The target is an RNA-binding protein, or possibly one domain of it, from the Terrabacteria group.

Target sequence: MQHTMTLQPKPFERIRKGQKTIEMRLYDSKRRQIQPGDTILFTCTASPYDTLTVQVQSLHIFPDFAALYAALPLTACGYTEEELPTASPDDMTQYYTPTQQKQCGVVGIRIVLMKSSCSDRPAQNAISC

Its site includes a charged patch around R25, D28, K30 and R31, the aromatic pair Y95 and Y96, a stretch of sheet bearing T6, L41 and T43, and a loop running from T45 to D50.

The starting design is a 90-residue minibinder: NHHKKLSKKERKRLEKEFERLLKKLEKLAKEEGGEGDNRELRDHVLIFKNIQKEGYITKSLDNLDVSDESEEVKETFRQLKEVLKKLQNQ

Computed backbone of the complex, before any changes:
């Protein structure tokens, strides 16, 4: 089954480059439908021409992001080595309130990139991709 | 199936309607701090803002899922897509 999601440019690019292999989400009703072997189509918010298709390898469910951050490799979640000293589960509160986390739980979705669309818009010339 | 070009007056009207609907969607995204993944609704607002900045040019929006949003969000989204189709050269 294919699911659709959005990503902002930074995490989108980090998945495309193979650095980010775990997507972090609230474990809401839509995410509870995801199973290993399913695919996810990501659309970039900055460039709707850009998509990534990933395959779900595994799901890792936690009561909140504090638990997720304690259990999963944060570089796989998208942090660079330089960002690790300041990485915090509080970074996820910009998306998900503590109340939402408590009500739904959270999920780390381990993914493998299958396909990407070229993001080098507006290559008028055929070579610039 | 007939190619009909937009008059300058009609295009301006549609652009104003798109702006109105986008502001409505943005207001709904701010008010919908509830139980679900509010992140996707905010991301959809960003997508429409970027489409507006790019001159109403985009690929298909069929990948944007609003099936579990409120009826008001769904209707606003439907109206945005309809206005966008009219603004594109199609």
């Amino acid at each position: 089954m294919q699911h659709t999601m959005t990503l902002q440019p930074k995490p989108f690019e980090r998945i495309r480059k193979g650095q980010k292999t775990i997507e972090m989400r609230l474990y809401d009703s839509k995410r509870r439908q995801i199973q290993p072997g399913d695919t996810i189509l990501f659309t970039c918010t900055a460039s709707p021409y850009d998509t990534l298709t990933v395959q779900v390898q595994s799901l890792h469910i936690f009561p909140d992001f504090a638990a997720l951050y304690a259990a999963l490799p944060l570089t796989a979640c998208g942090y660079t080595e330089e960002e690790l000293p300041t990485a915090s589960p509080d970074d996820m509160t910009q998306y998900y309130t503590p109340t939402q986390q408590k009500q739904c739980g959270v999920v780390g979705i381990r993914i493998v990139l299958m396909k990407s669309s070229c993001s080098d818009r507006p290559a008028q010339n055929a070579i610039s991709c | 199936n007939h190619h009909k070009k937009l008059s300058k007056k009609e295009r301006k009207r549609l652009e104003k309607e798109f702006e109105r609907l986008l502001k409505k969607l943005e207001k709904l995204a701010k008010e919908e701090g509830g139980e679900g993944d509010n992140r996707e609704l905010r991301d959809h607002v960003l997508i429409f803002k970027n489409i507006q900045k790019e001159g109403y040019i985009t690929k298909s929006l069929d990948n944007l899922d609003v099936s579990d949003e409120s009826e008001e969000v769904k209707e606003t989204f439907r109206q945005l897509k309809e206005v966008l189709k009219k603004l594109q050269n199609q």

Each step makes two swaps in the template, the best binder so far. All structures and shifts in binding here come from computation, not experiment.

What do R39M, in the binder's second helix, and K59I, in the following loop, do together?

Prediction: They are expected to reduce affinity sharply. Binder R39 starts out salt-bridged to target E23, hydrogen-bonded to Y96 and the M24 backbone, and packed against R25, Y95 and Y96. Binder K59 rests on target Y49. Methionine cannot reproduce those polar bonds, but the variant has no reliable placement, so the cause is uncertain.

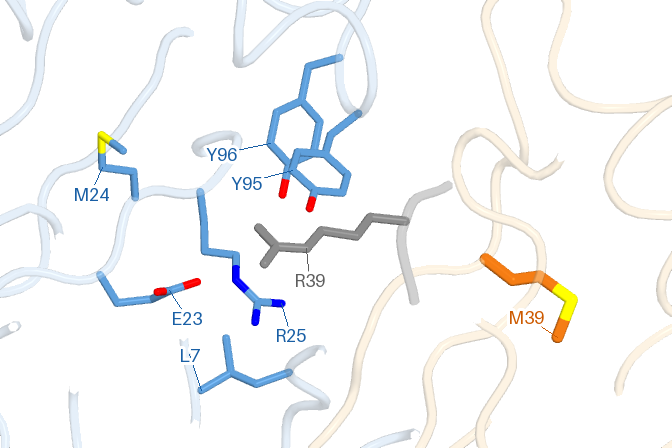
R39M overlaid on the template's pose near target E23, Y95 and Y96, with the old side chain gray, the new one orange and target residues blue. Dashes in these pictures mark polar contacts in a single prediction; the text goes by what most predictions agree on, which may be fewer bonds.

How about E54A in the second helix with N63L in the loop?

Prediction: The pair scores below the template. Binder position 54 has no stable contact either way. Binder L63 keeps target L41 and adds T43, but its backbone hydrogen bond to T4 disappears, as does the bond from binder R39 to target M24. Extra packing may not repay those losses.

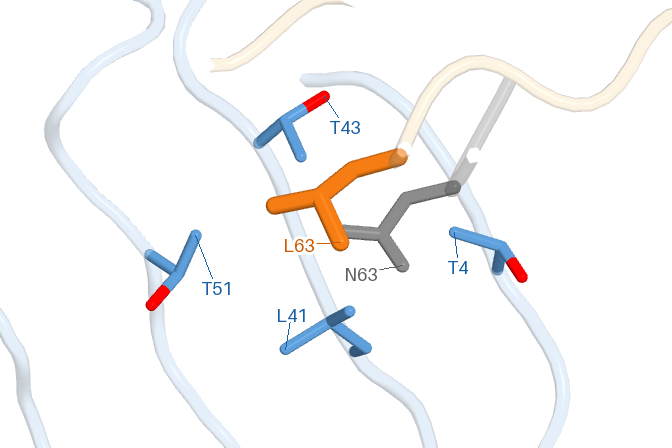
N63L beside target T4, L41 and T43.

What if the helix takes E40A and the loop T58I?

Prediction: Predicted affinity decreases steeply. Binder E40 forms salt bridges with target R25, K30 and R31, while binder T58 only grazes target P48 and Y49. The new complex cannot be modelled with confidence, but removing an acid from a basic patch is the likelier problem.

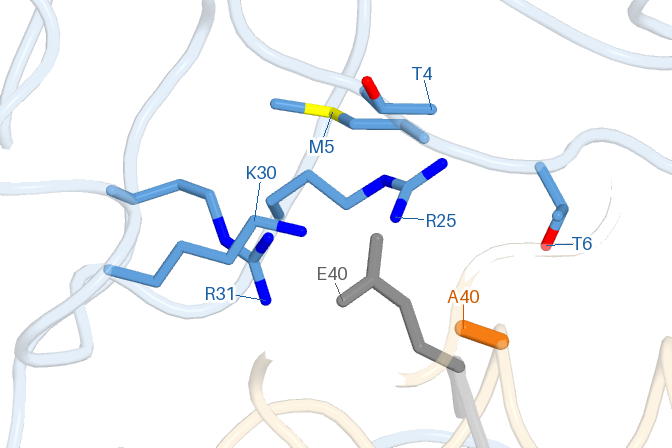
E40A facing target R25, K30 and R31.

Does E54K with T58Y make a difference?

Prediction: Expected affinity is essentially unchanged, and the template stays. Binder K54 gains a hydrogen bond to the backbone of target A46, and the backbone of binder Y58 gains one to target Y49. Such bonds may merely replace bonds to water.

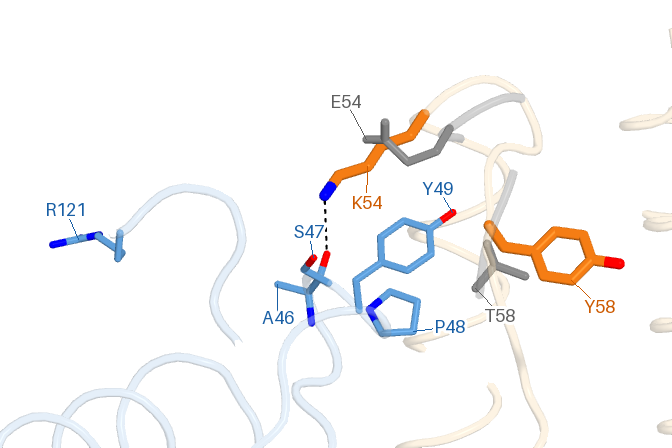
T58Y and E54K near target A46, P48 and Y49.

What happens with the helix neighbours L46Y and I47P?

Prediction: This step scores far below the template. Binder L46 brushes target Q8 and T45, and binder I47 sits against that threonine. No dependable pose emerges afterwards. Proline lacks the backbone hydrogen a helix relies on and may distort it, though tyrosine's bulk could also contribute.

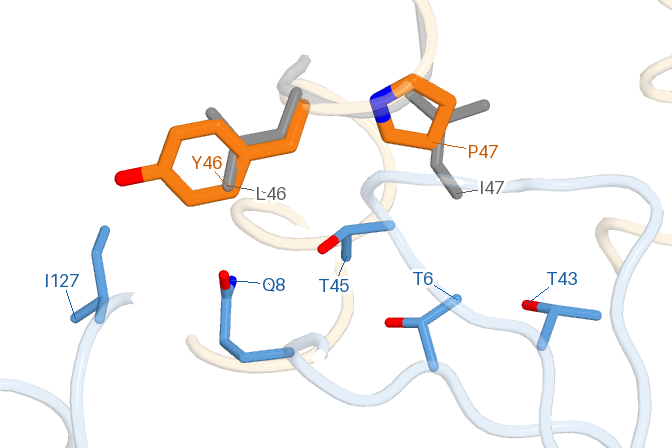
I47P and L46Y beside target T6, Q8 and T45.

How does R39A fare alongside the loop swap D68Q?

Prediction: Predicted affinity decreases. Binder A39 still touches target Y96 but loses the rest of arginine's network. Binder Q68 stays against target K30 and adds a hydrogen bond to S29, apparently too little compensation.

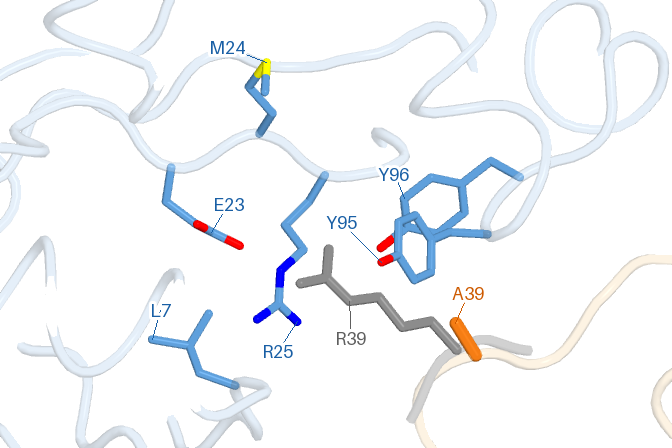
R39A among target E23, R25, Y95 and Y96.

And R39H with L46M, both in the second helix?

Prediction: These swaps are expected to reduce affinity. Binder H39 lies against target Y95 and Y96 without arginine's salt bridge or hydrogen bonds. Binder M46 settles onto target T45, but histidine's shorter reach and mostly neutral ring plausibly matter more.

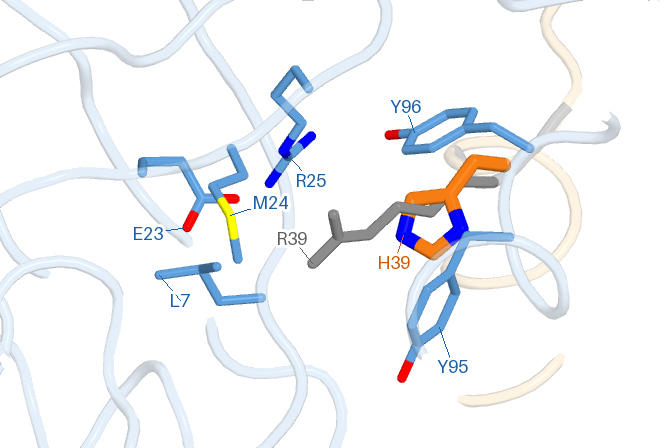
R39H near target E23, M24, Y95 and Y96.

What comes of D37N, in the loop before that helix, with E40D?

Prediction: Predicted affinity increases, and both swaps enter the template. Binder D37 pairs with target R31 but sits near the like-charged D28; asparagine gives up the salt bridge and hydrogen-bonds to D28 instead. Binder D40 keeps its bridges to target R25 and R31, although it loses K30 and itself approaches D28. Relieving repulsion at position 37 may help, but neither swap is tested alone.

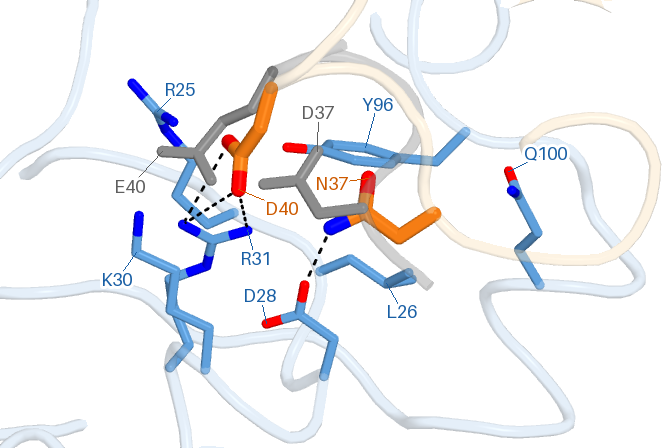
E40D and D37N facing target R25, D28, K30 and R31.

Where do D43W in the helix and D65E in the loop lead?

Prediction: The variant scores far below the new template. Binder D43 hydrogen-bonds to target T6 and fits against T6 and T45, while binder D65 pairs with target K30. Tryptophan may crowd the threonines, or the longer acid may fit poorly; the variant's pose is too uncertain to tell.

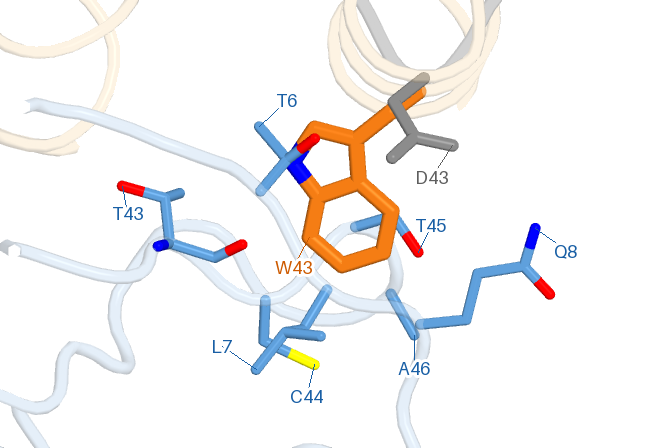
D43W overlaid on the template's pose near target T6, Q8 and T45.

What about the adjacent loop swaps S60N and L61I?

Prediction: They are expected to enhance affinity, and both are carried forward. Where serine has no lasting contact, binder N60 hydrogen-bonds to the backbone of target Y49 and leans on T51. Binder I47, N50 and I51 also gain contacts with that tyrosine. Asparagine's longer reach is a plausible cause, though binder I61, without a steady contact itself, could help shape the loop.

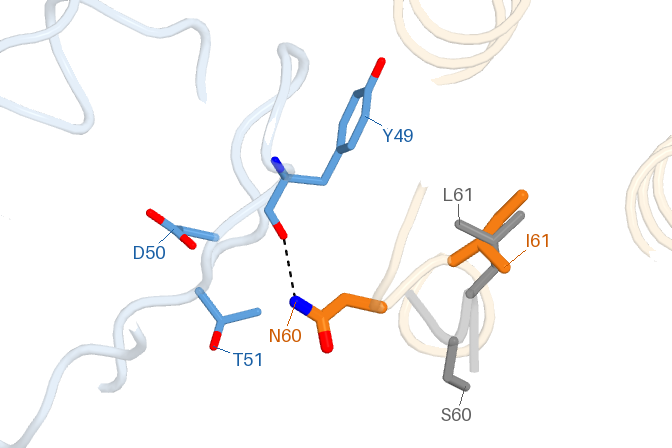
S60N and L61I beside target Y49, D50 and T51.

How does this template respond to L46K and K59R?

Prediction: Predicted affinity decreases greatly. Binder L46 now nestles against target Q8 and T45, which lysine only skims. Binder K59 touches target P48 and pairs with D50, whereas arginine does neither despite its equal charge. The helix's recently gained contacts with target Y49 also vanish, suggesting a wider shift.

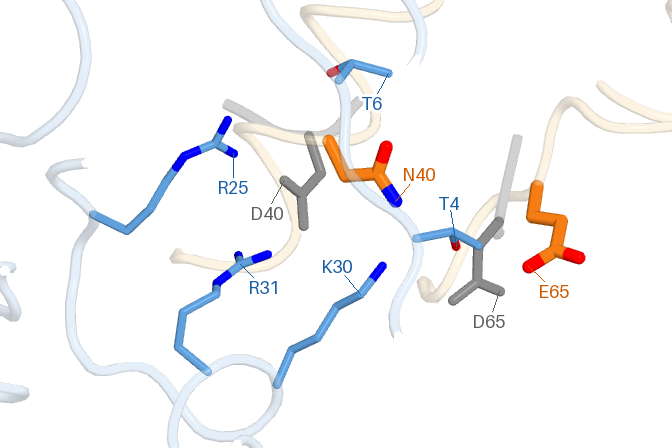
K59R near target P48, Y49 and D50.

Before moving on, what do D40N and D65E do to the same template?

Prediction: A large reduction in affinity is expected. Neutral asparagine cannot form the salt bridges that binder D40 makes with target R25 and R31, which echoes E40A. However, D65E again alters the partner of target K30, and no trustworthy pose separates the effects.

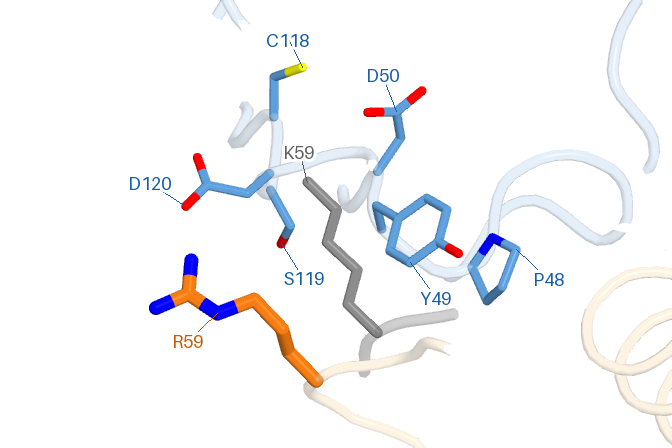
D40N and D65E overlaid on the template's pose near target R25, K30 and R31.

What follows from K59I and L64G, both in the loop?

Prediction: The design scores far below the template. Binder I59 retains target P48 but loses the salt bridge to D50. Binder G64 gives up leucine's packing against target T43 and may loosen the loop. Contacts between the helix and target Y49 are lost again.

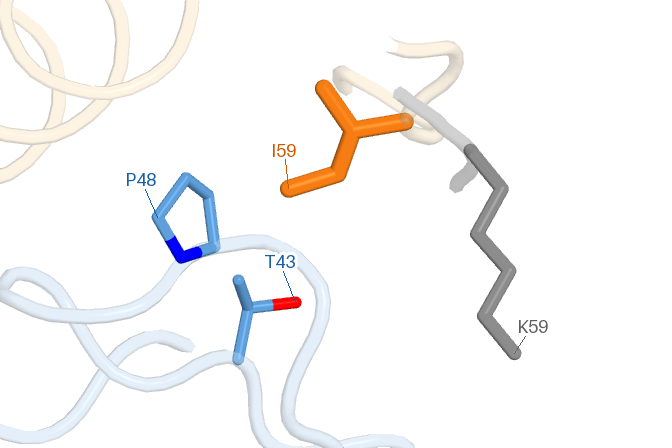
K59I near target T43 and P48, with the old binder overlaid on the new pose.

How do the conservative swaps R39K and I57V compare?

Prediction: Predicted affinity decreases. In this template, binder R39 no longer pairs with target E23 but still hydrogen-bonds to Y96 and lies against R25. Lysine loses both interactions while keeping a positive charge near R25. In the loop, binder V57 gains contacts with target Y49 and P122, seemingly not enough to offset this.

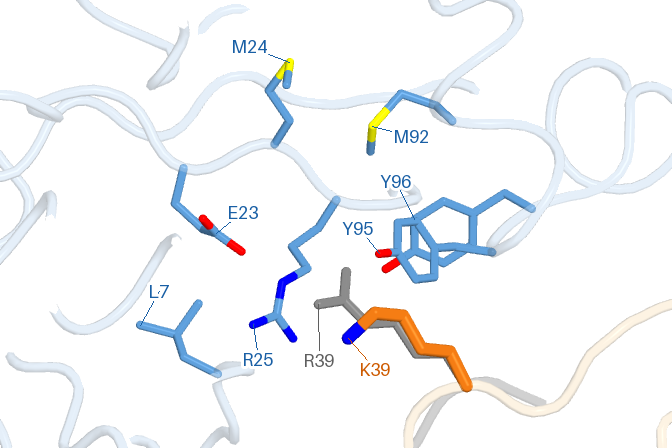
R39K among target R25, Y95 and Y96.

What is the effect of R39L with T58R?

Prediction: The pair is expected to reduce affinity substantially. Binder L39 touches target Y95 and Y96 but offers no side-chain hydrogen bond. Binder R58 abandons threonine's contact with target Y49 and scarcely reaches D120, and the helix loses its own Y49 contacts. Both regions probably contribute.

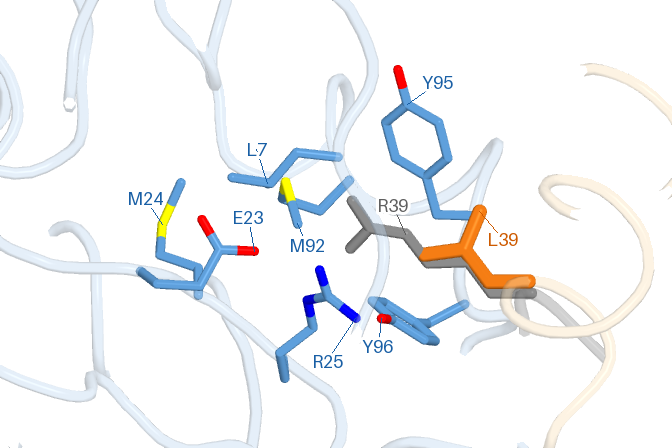
R39L beside target R25, M92, Y95 and Y96.

What do the loop swaps N37Y and N60K bring?

Prediction: They score below the template. Binder position 37 keeps its backbone hydrogen bond to target Q100. Binder K60, however, loses asparagine's bond to the target Y49 backbone and its contact with T51, making it the more likely cause.

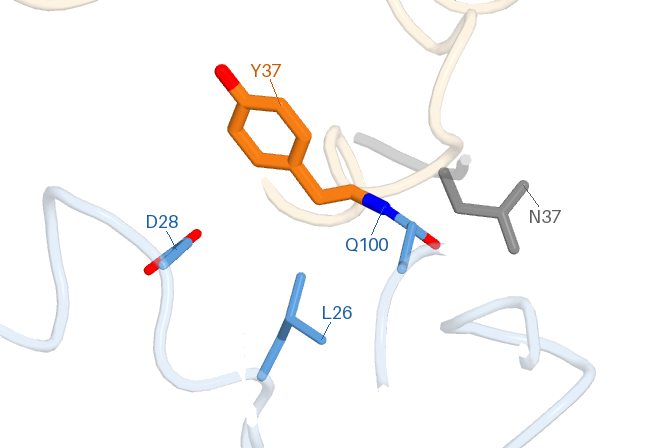
N37Y near target L26, D28 and Q100, with the old binder overlaid on the new pose.

The best design carries D37N, E40D, S60N and L61I, and scores far above the start with a confidently modelled interface: NHHKKLSKKERKRLEKEFERLLKKLEKLAKEEGGEGNNRDLRDHVLIFKNIQKEGYITKNIDNLDVSDESEEVKETFRQLKEVLKKLQNQ

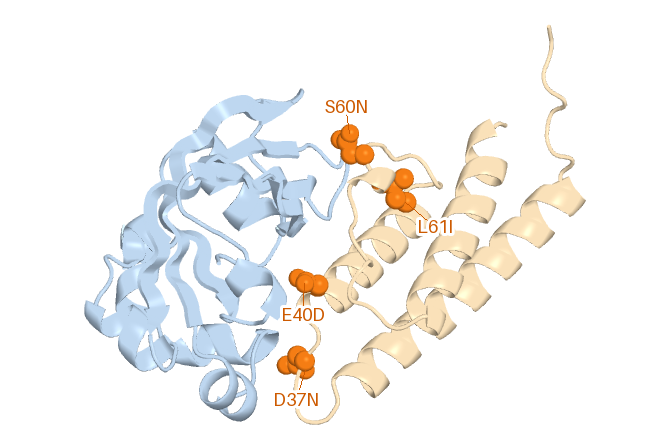
The final complex, with the target pale blue, the binder pale orange and side chains that differ from the start as orange spheres.

Because the swaps come in pairs, lessons about single positions remain inferences. At the charged patch, the predictions favor an acid at binder position 40 facing target R25 and R31, best seen as aspartate alongside a neutral N37, with binder D65 meeting target K30. At binder position 39 they favor arginine, whose flat tip can both pack and hydrogen-bond among the target's tyrosines.

Along the helix, they favor compact D43 and aliphatic L46 and I47 over target T6, Q8 and T45. In the binder's loop, they favor T58, K59 and N60 around target P48 to T51, supplying a small packing group, a positive charge and an amide, with binder L64 covering target T43. They argue against neutralizing binder position 40, replacing R39, putting proline or bulky rings on the helix's contact face, and any change that draws that helix away from target Y49.